Target, the Fe-S cluster assembly sulfur transfer protein SufU from Mesoaciditogaceae: MRDFSDLYAEIIMDHQKHPRNFGTLPIFDKEVQMTNSSCGDQISLQVKFEDGKIKDIKFKGMGCAISMASASVMTELLKGTDVNEAKRISSEFIEMVTNGKAPVDDLKDAQVFSGVSKYPMRVKCATLAWHAVQKALSD

Starting nanobody (VHH): DVQLVESGGGVVQPGGSLRLSCVASGYIYGILFIGWYRQAPGKEREKVAHIEADGTTYYADSAKGRFTISRDESKNTVYLQMNSLRPEDTAAYYCRAYNIDRVRSYWGQGTLVTVSS

Here is the predicted structure of the unmutated complex.
């Protein structure tokens, strides 16, 4: 099948209905809280590092379906990745959604959000979790 | 909270033409694509064509060259022009909208197309 629109829709709907990594960590190295003041969406993100990698990551909060699905995809993609790569991947996602940049292969399932760039009022919803992880990864 | 109403189905002889309409109403912000799907008796529902918010179109192999999907934004209506119809095109035709803002698909009730002598 050369058309992926139905598959992308199913992936996003699944992440909204069955969010991965939803909850809290018993032990974490970073906790970030971030709010999208335009719509009141909020995220609490907890990250545990080990050997320069994201060992574990969990999130709570949220407001809208797109923020929930995006956070779920983000945590699933970045868990176990090198911190520097996670920063780069997060930047690629934000560029794709904010500026309509064609997705890079490293985005994997996160590329299903590429269509959000056509709806500027929802760009902040889709990117909230990715900005939160960038903040968690900054020192 | 997106409503889709299909129309334009009917009975036509092989080689004939029909134009299906899908009128969208309600909360239409965030619709990434609207597509036509069909289900023949005893078969699984299959995609026929879709049109994206930017006007990009997709056609299944069975539709290429015979069917054209188009949109009139002023009427919030998506059309499927079906030409050179064959008996195997006989099916219930459904309109689907995927709304990324709601993270949800919405379906119409369908319109019947029958191609027979």
């Amino acid at each position: 099948m050369r058309d992926f629109s139905d598959l992308y829709a199913e992936i996003i709907m699944d992440h909204q209905k069955h969010p991965r990594n939803f909850g809290t960590l018993p032990i974490f190295d970073k906790e970030v809280q971030m709010t999208n003041s335009s719509c009141g969406d909020q995220i609490s993100l907890q990250v545990k590092f080990e050997d320069g990698k994201i060992k574990d990551i969990k999130f709570k909060g949220m407001g809208c379906a797109i923020s929930m699905a995006s956070a779920s995809v983000m945590t699933e993609l970045l868990k176990g990745t090198d911190v520097n790569e996670a920063k780069r991947i997060s930047s690629e996602f934000i560029e794709m959604v904010t500026n309509g940049k064609a997705p890079v292969d490293d985005l994997k399932d996160a590329q299903v959000f590429s269509g959000v760039s056509k709806y500027p009022m929802r760009v902040k919803c889709a990117t909230l979790a990715w900005h939160a992880v960038q903040k968690a990864l900054s020192d | 909270d997106v409503q889709l109403v299909e129309s334009g189905g009917g009975v036509v002889q092989p080689g004939g033409s029909l134009r299906l309409s899908c009128v969208a109403s309600g909360y239409i912000y965030g619709i990434l694509f609207i597509g036509w799907y069909r289900q023949a008796p005893g078969k699984e529902r299959e995609k026929v064509a879709h049109i994206e918010a930017d006007g990009t179109t997709y056609y299944a192999d069975s539709a290429k060259g015979r069917f054209t999907i188009s949109r009139d934004e002023s009427k919030n209506t998506v059309y499927l022009q079906m030409n050179s119809l064959r008996p195997e095109d006989t099916a219930a035709y459904y309109c689907r909208a995927y709304n990324i803002d709601r993270v949800r698909s919405y379906w119409g009730q369908g319109t019947l197309v029958t191609v027979s002598s």

The site on SufU is largely helical. It includes an acidic stretch (Asp3, Asp6, Glu10), nonpolar surface (Ala9, Ile12, Met13, Ala65, Ile66, Val112, Phe113, Val116), and an edge formed by Lys118, Tyr119 and Arg122. The nanobody starts with Lys47 and Arg96 facing the acidic stretch, CDR3 over Ile12 and Met13, and CDR1 against Tyr119. Numbering is sequential along each chain, and every change is to the nanobody.

All structures and binding effects here are predictions from modelled interfaces, not measurements. Each round is compared with the template, meaning the best design so far.

Round 1 makes I100F and V103I in CDR3, and computed binding goes down. Ile103 keeps the target contacts of Val103, but Phe100 trades the target's Ile12 and Tyr119 for Ile66. The nanobody's Tyr29 also comes off Tyr119 and Arg122. The larger side chains may be unsettling that edge, though neither can be blamed individually.

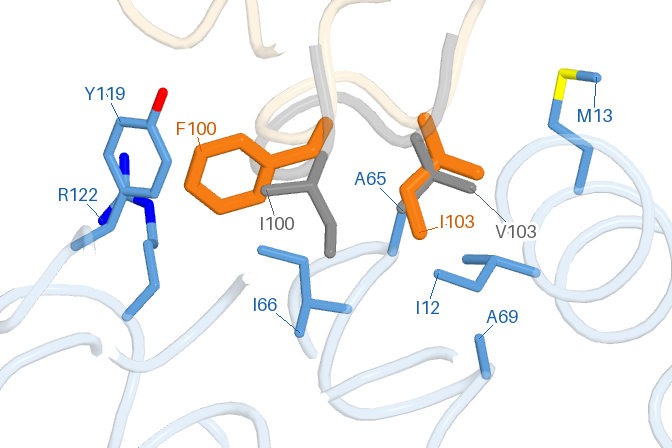
V103I and I100F near target Ile12, Met13, Ile66 and Tyr119, with old side chains gray, new ones orange and target residues blue. The close-ups each come from a single predicted structure, whose polar contacts are dashed; a bond that most other predictions lack is treated as absent in the text.

Round 2 pairs G30M in CDR1 with I100F, which is expected to reduce affinity. Met30 lies against the target's Tyr119 and Arg122, where glycine only grazed Tyr119, and Phe100 meets Ile12, Ile66 and Val116. However, the nanobody's Tyr29 loses its packing and Ile31 its backbone hydrogen bond to Tyr119, which may outweigh the gains.

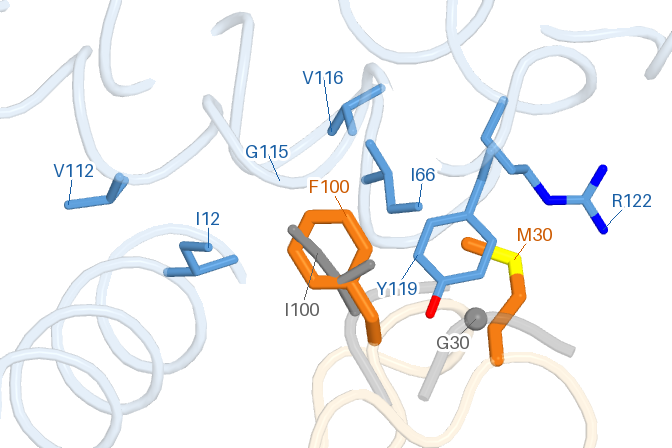
I100F and G30M with target Ile12, Ile66, Val116, Tyr119 and Arg122.

Round 3 combines G30M and L32W in CDR1 with Y98F in CDR3. Computed binding goes up. Met30 takes over from Tyr29 against the target's Tyr119 and Arg122. Trp32 keeps leucine's contact with Gly115 but reaches Ile12 instead of Tyr119, while Phe98 stays on Ala9 and Met13. More nonpolar bulk and one less hydroxyl plausibly suit this greasy surface, although the credit can't be divided. All three changes enter the template.

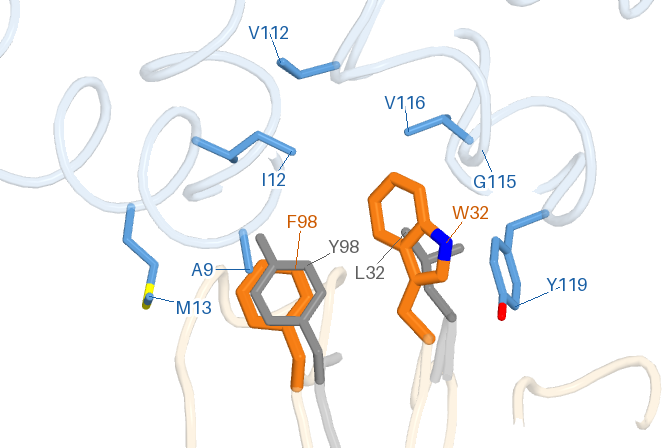
L32W and Y98F with target Ala9, Ile12, Met13, Gly115 and Tyr119.

In round 4, R104K in CDR3 is predicted to be neutral. Both side chains are positive and only brush the target's Met13, so there is little to gain or lose. The template keeps arginine.

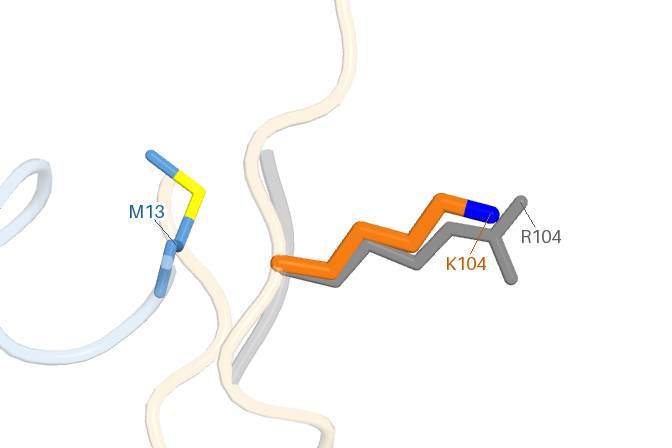
R104K beside target Met13.

Round 5 tries D101E, R102D and V103L in CDR3, a set expected to hurt. Glu101 preserves the salt bridge to the target's Arg122 but not aspartate's close packing, and Leu103 loses Met13. Position 102 reverses charge while staying peripheral, near the target's Ala65. A looser fit at 101 and 103 could explain the result.

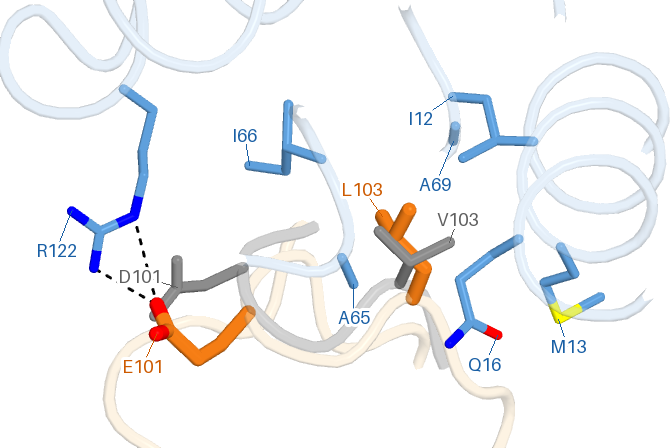
V103L and D101E with target Ile12, Met13, Gln16, Ile66 and Arg122.

With T56P in CDR2 plus R96M and F98E in CDR3, round 6 sends computed binding sharply down. The model finds no reliable binding mode, so only the old contacts offer clues. Thr56 has no stable target partner, but Arg96 forms salt bridges with the target's Asp6 and Glu10, and Phe98 covers Ala9 and Met13. Removing that positive charge and putting an acid on the nonpolar patch are both likely costs.

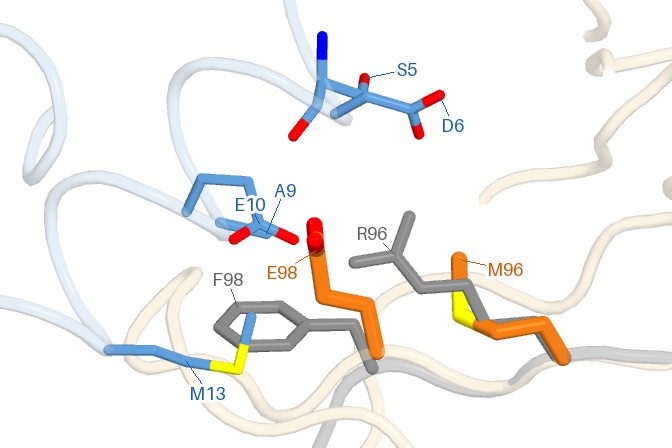
R96M and F98E, overlaid on the template's pose, with target Asp6, Ala9, Glu10 and Met13.

Round 7 tests F98V alone, and it is predicted to be deleterious. Valine hardly reaches the target's Ala9 and Met13, and the nanobody's Phe33 and Val103 lose Ala9 and Gln16, respectively. Trp32 picks up Ala9, apparently without compensating. Being hydrophobic seems insufficient here without the reach of the ring.

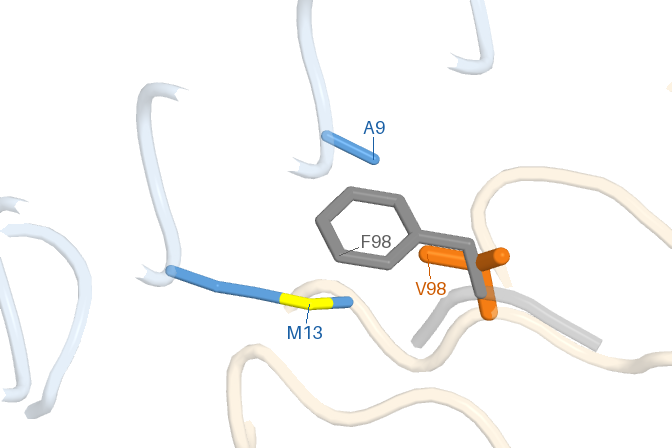
F98V with target Ala9 and Met13.

Round 8 brings A53S in CDR2 together with V103I and is expected to enhance affinity. Like alanine, Ser53 sits at the fringe, skimming the target's Tyr119 and now Lys118. Ile103 holds Ile12, Met13, Gln16 and Ala65 but releases Ile66.

Elsewhere, the nanobody's Tyr29 regains Tyr119, Trp32 reaches Ser5 and Phe98 adds Ile12, while Ile31 and Ile100 loosen from Tyr119. The benefit may come from this resettling, since the changed residues gain little directly. Both changes join the template.

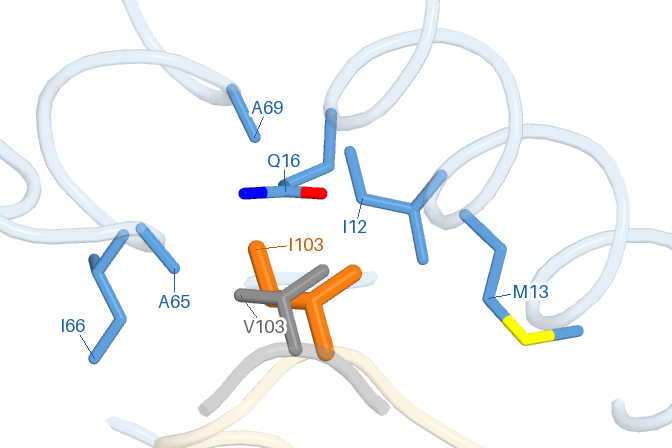
V103I with target Ile12, Met13, Gln16, Ala65 and Ile66.

Round 9 introduces I31W in CDR1 and F98I, and computed binding falls. Trp31 restores the hydrogen bond to the target's Tyr119, but that bond uses the backbone rather than the new ring. Ile98 retains Ala9 while giving up Ile12 and Met13. This echoes F98V and suggests that branched aliphatic side chains cover the patch poorly.

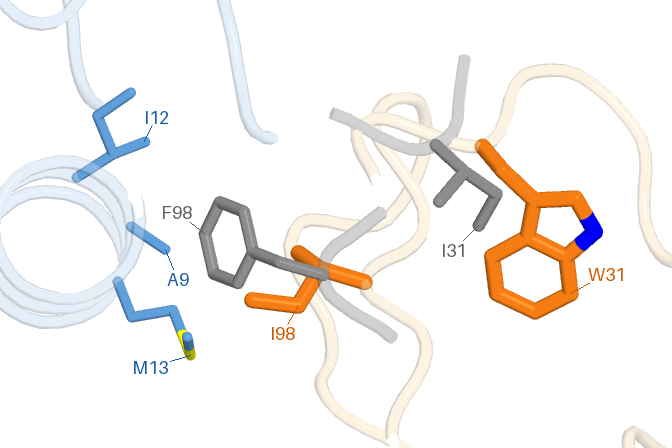
F98I and I31W with target Ala9, Ile12 and Met13.

Round 10 changes all three loops with F33M, S53N and S105P, and is predicted to be strongly deleterious. No dependable pose emerges. In the template, Phe33 rests on the target's Ser5 and Ala9, Ser53 lies near Lys118 and Tyr119, and Ser105 contacts Met13. Losing a flat ring or constraining CDR3 with proline could each matter, but the cause is unresolved.

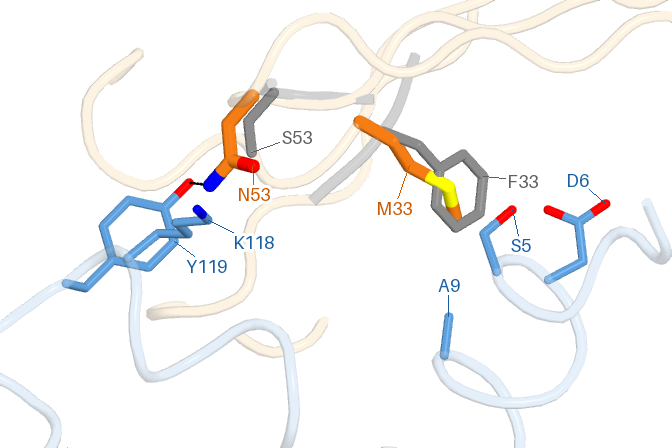
F33M and S53N with target Ser5, Ala9, Lys118 and Tyr119.

In round 11, Y58E in CDR2 and D101G in CDR3 are expected to hurt badly. Again the complex cannot be placed with confidence. Tyr58 normally leans on the target's Asp3, which would probably repel glutamate. At the other end of the site, glycine cannot make Asp101's salt bridge to the target's Arg122.

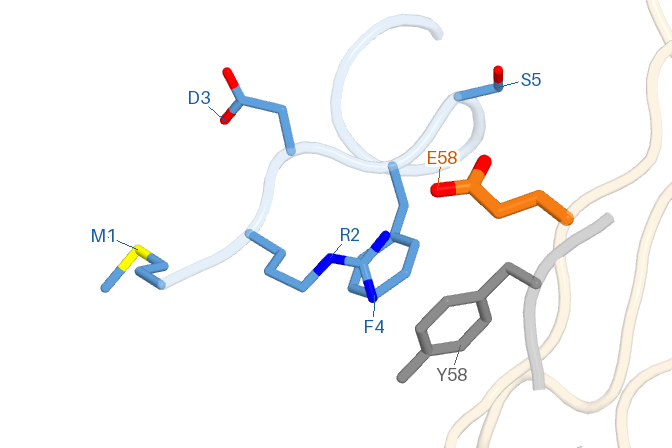
Y58E with target Met1, Arg2, Asp3, Phe4 and Ser5.

Round 12 makes the single change I100D, and computed binding drops steeply. The template's Ile100 only lightly contacts the target's Ile66 and Val112. Asp100 looks better connected, meeting Ile66, hydrogen bonding to Tyr8 and forming a salt bridge with Arg122, so its contacts alone don't explain the drop. Stripping water from a charge in nonpolar surroundings may cost more than those bonds return. The nanobody's Tyr29 and Met30 also leave Tyr119.

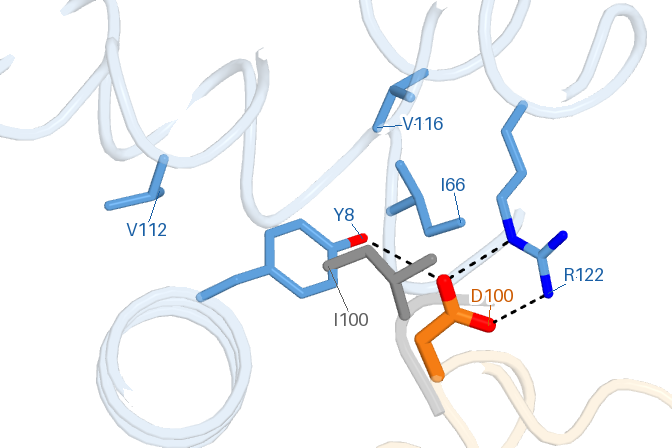
I100D with target Tyr8, Ile66, Val112, Val116 and Arg122.

Round 13 makes I100F by itself, and this is predicted to be beneficial. Where isoleucine sat loosely, the ring nestles against the target's Ile66, Val112, Phe113 and Val116, and the nanobody's Met30 gains Ile66. It appears to fill a hydrophobic pocket, and Phe100 goes into the template.

The same change appeared in rounds 1 and 2, where computed binding fell and the ring never engaged Val112 or Phe113. Its value probably depends on the surrounding nanobody residues, several of which now differ.

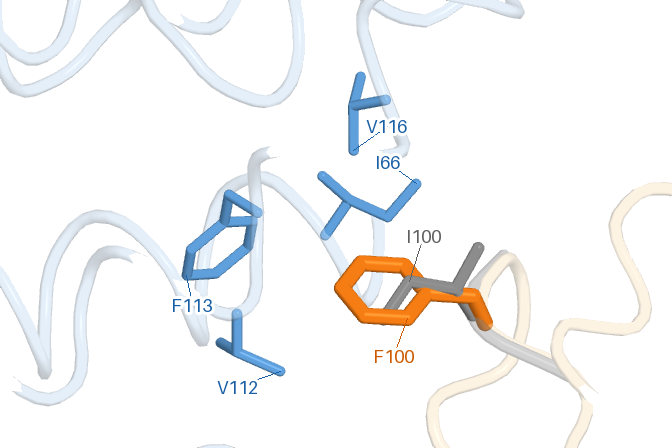
I100F with target Ile66, Val112, Phe113 and Val116.

Round 14 combines D54Y in CDR2 with F100D and R104V, and is expected to reduce affinity greatly. There is no trustworthy pose to inspect. The changes remove Asp54's salt bridge to the target's Lys118 and replace the pocket-filling ring with a charge, while Arg104 had only slight contact with Met13. Given round 12, aspartate at 100 is a likely contributor.

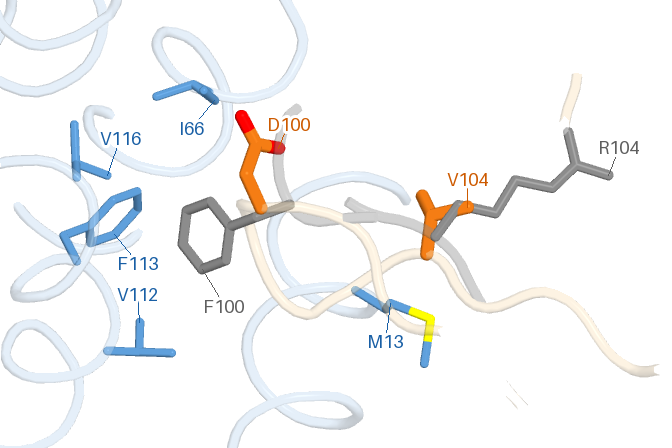
F100D and R104V, overlaid on the template's pose, with target Met13, Ile66, Val112, Phe113 and Val116.

Round 15 adds just a hydroxyl with F100Y, and computed binding goes down. Tyr100 hydrogen bonds to the backbone of the target's Val112 and Gly115 and contacts Ile12, but gives up phenylalanine's packing in the pocket. The nanobody's Tyr29, Met30 and Trp32 lose Arg122, Ile66 and Ala9, respectively. Satisfying the hydroxyl seems to pull the ring out of place.

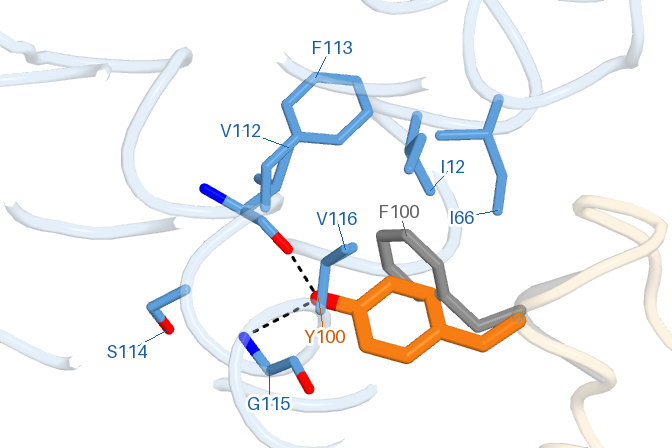
F100Y with target Ile12, Ile66, Val112, Gly115 and Val116.

The best design overall comes from round 13 and carries G30M, L32W, A53S, Y98F, I100F and V103I. Its interface is confidently modelled, and its predicted binding is far better than at the start.

Final nanobody: DVQLVESGGGVVQPGGSLRLSCVASGYIYMIWFIGWYRQAPGKEREKVAHIESDGTTYYADSAKGRFTISRDESKNTVYLQMNSLRPEDTAAYYCRAFNFDRIRSYWGQGTLVTVSS

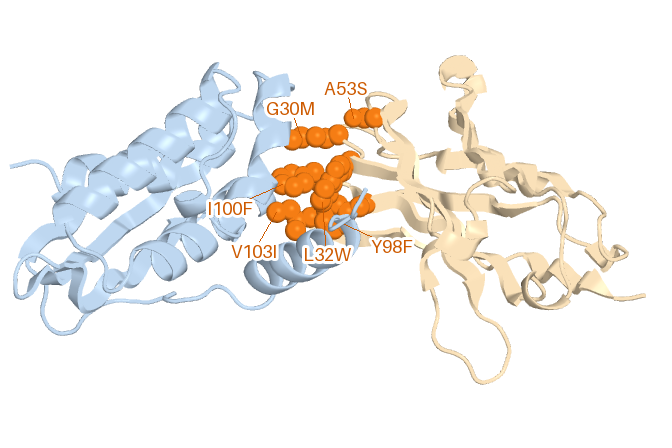
The final complex, with SufU pale blue, the nanobody pale orange and side chains that differ from the start as orange spheres.

For this target, the predictions favor a nonpolar core with matched charges around it. The clearest preferences are phenylalanine at nanobody position 98, over the target's Ala9, Ile12 and Met13, and, in this background, phenylalanine at 100, among Ile66, Val112, Phe113 and Val116. Ile103 extends that core. In CDR1, bulky Tyr29 and Met30 cover the target's Tyr119 and Arg122, while aromatic Trp32 and Phe33 cover Ser5 and Ala9.

Around the core, the favored design keeps positive Lys47 and Arg96 facing the target's Asp3, Asp6 and Glu10, supported by Tyr37, His50 and Tyr58. Its acidic Asp54 and Asp101 pair with the target's Lys118 and Arg122. None of these is changed alone, so their individual importance is inferred. Position 104 accepts either arginine or lysine.

The predictions argue against smaller branched residues at 98, a charge or hydroxyl at 100, and combinations that remove the salt bridges. Extra polar bonds are not expected to help when they come at the expense of hydrophobic fit.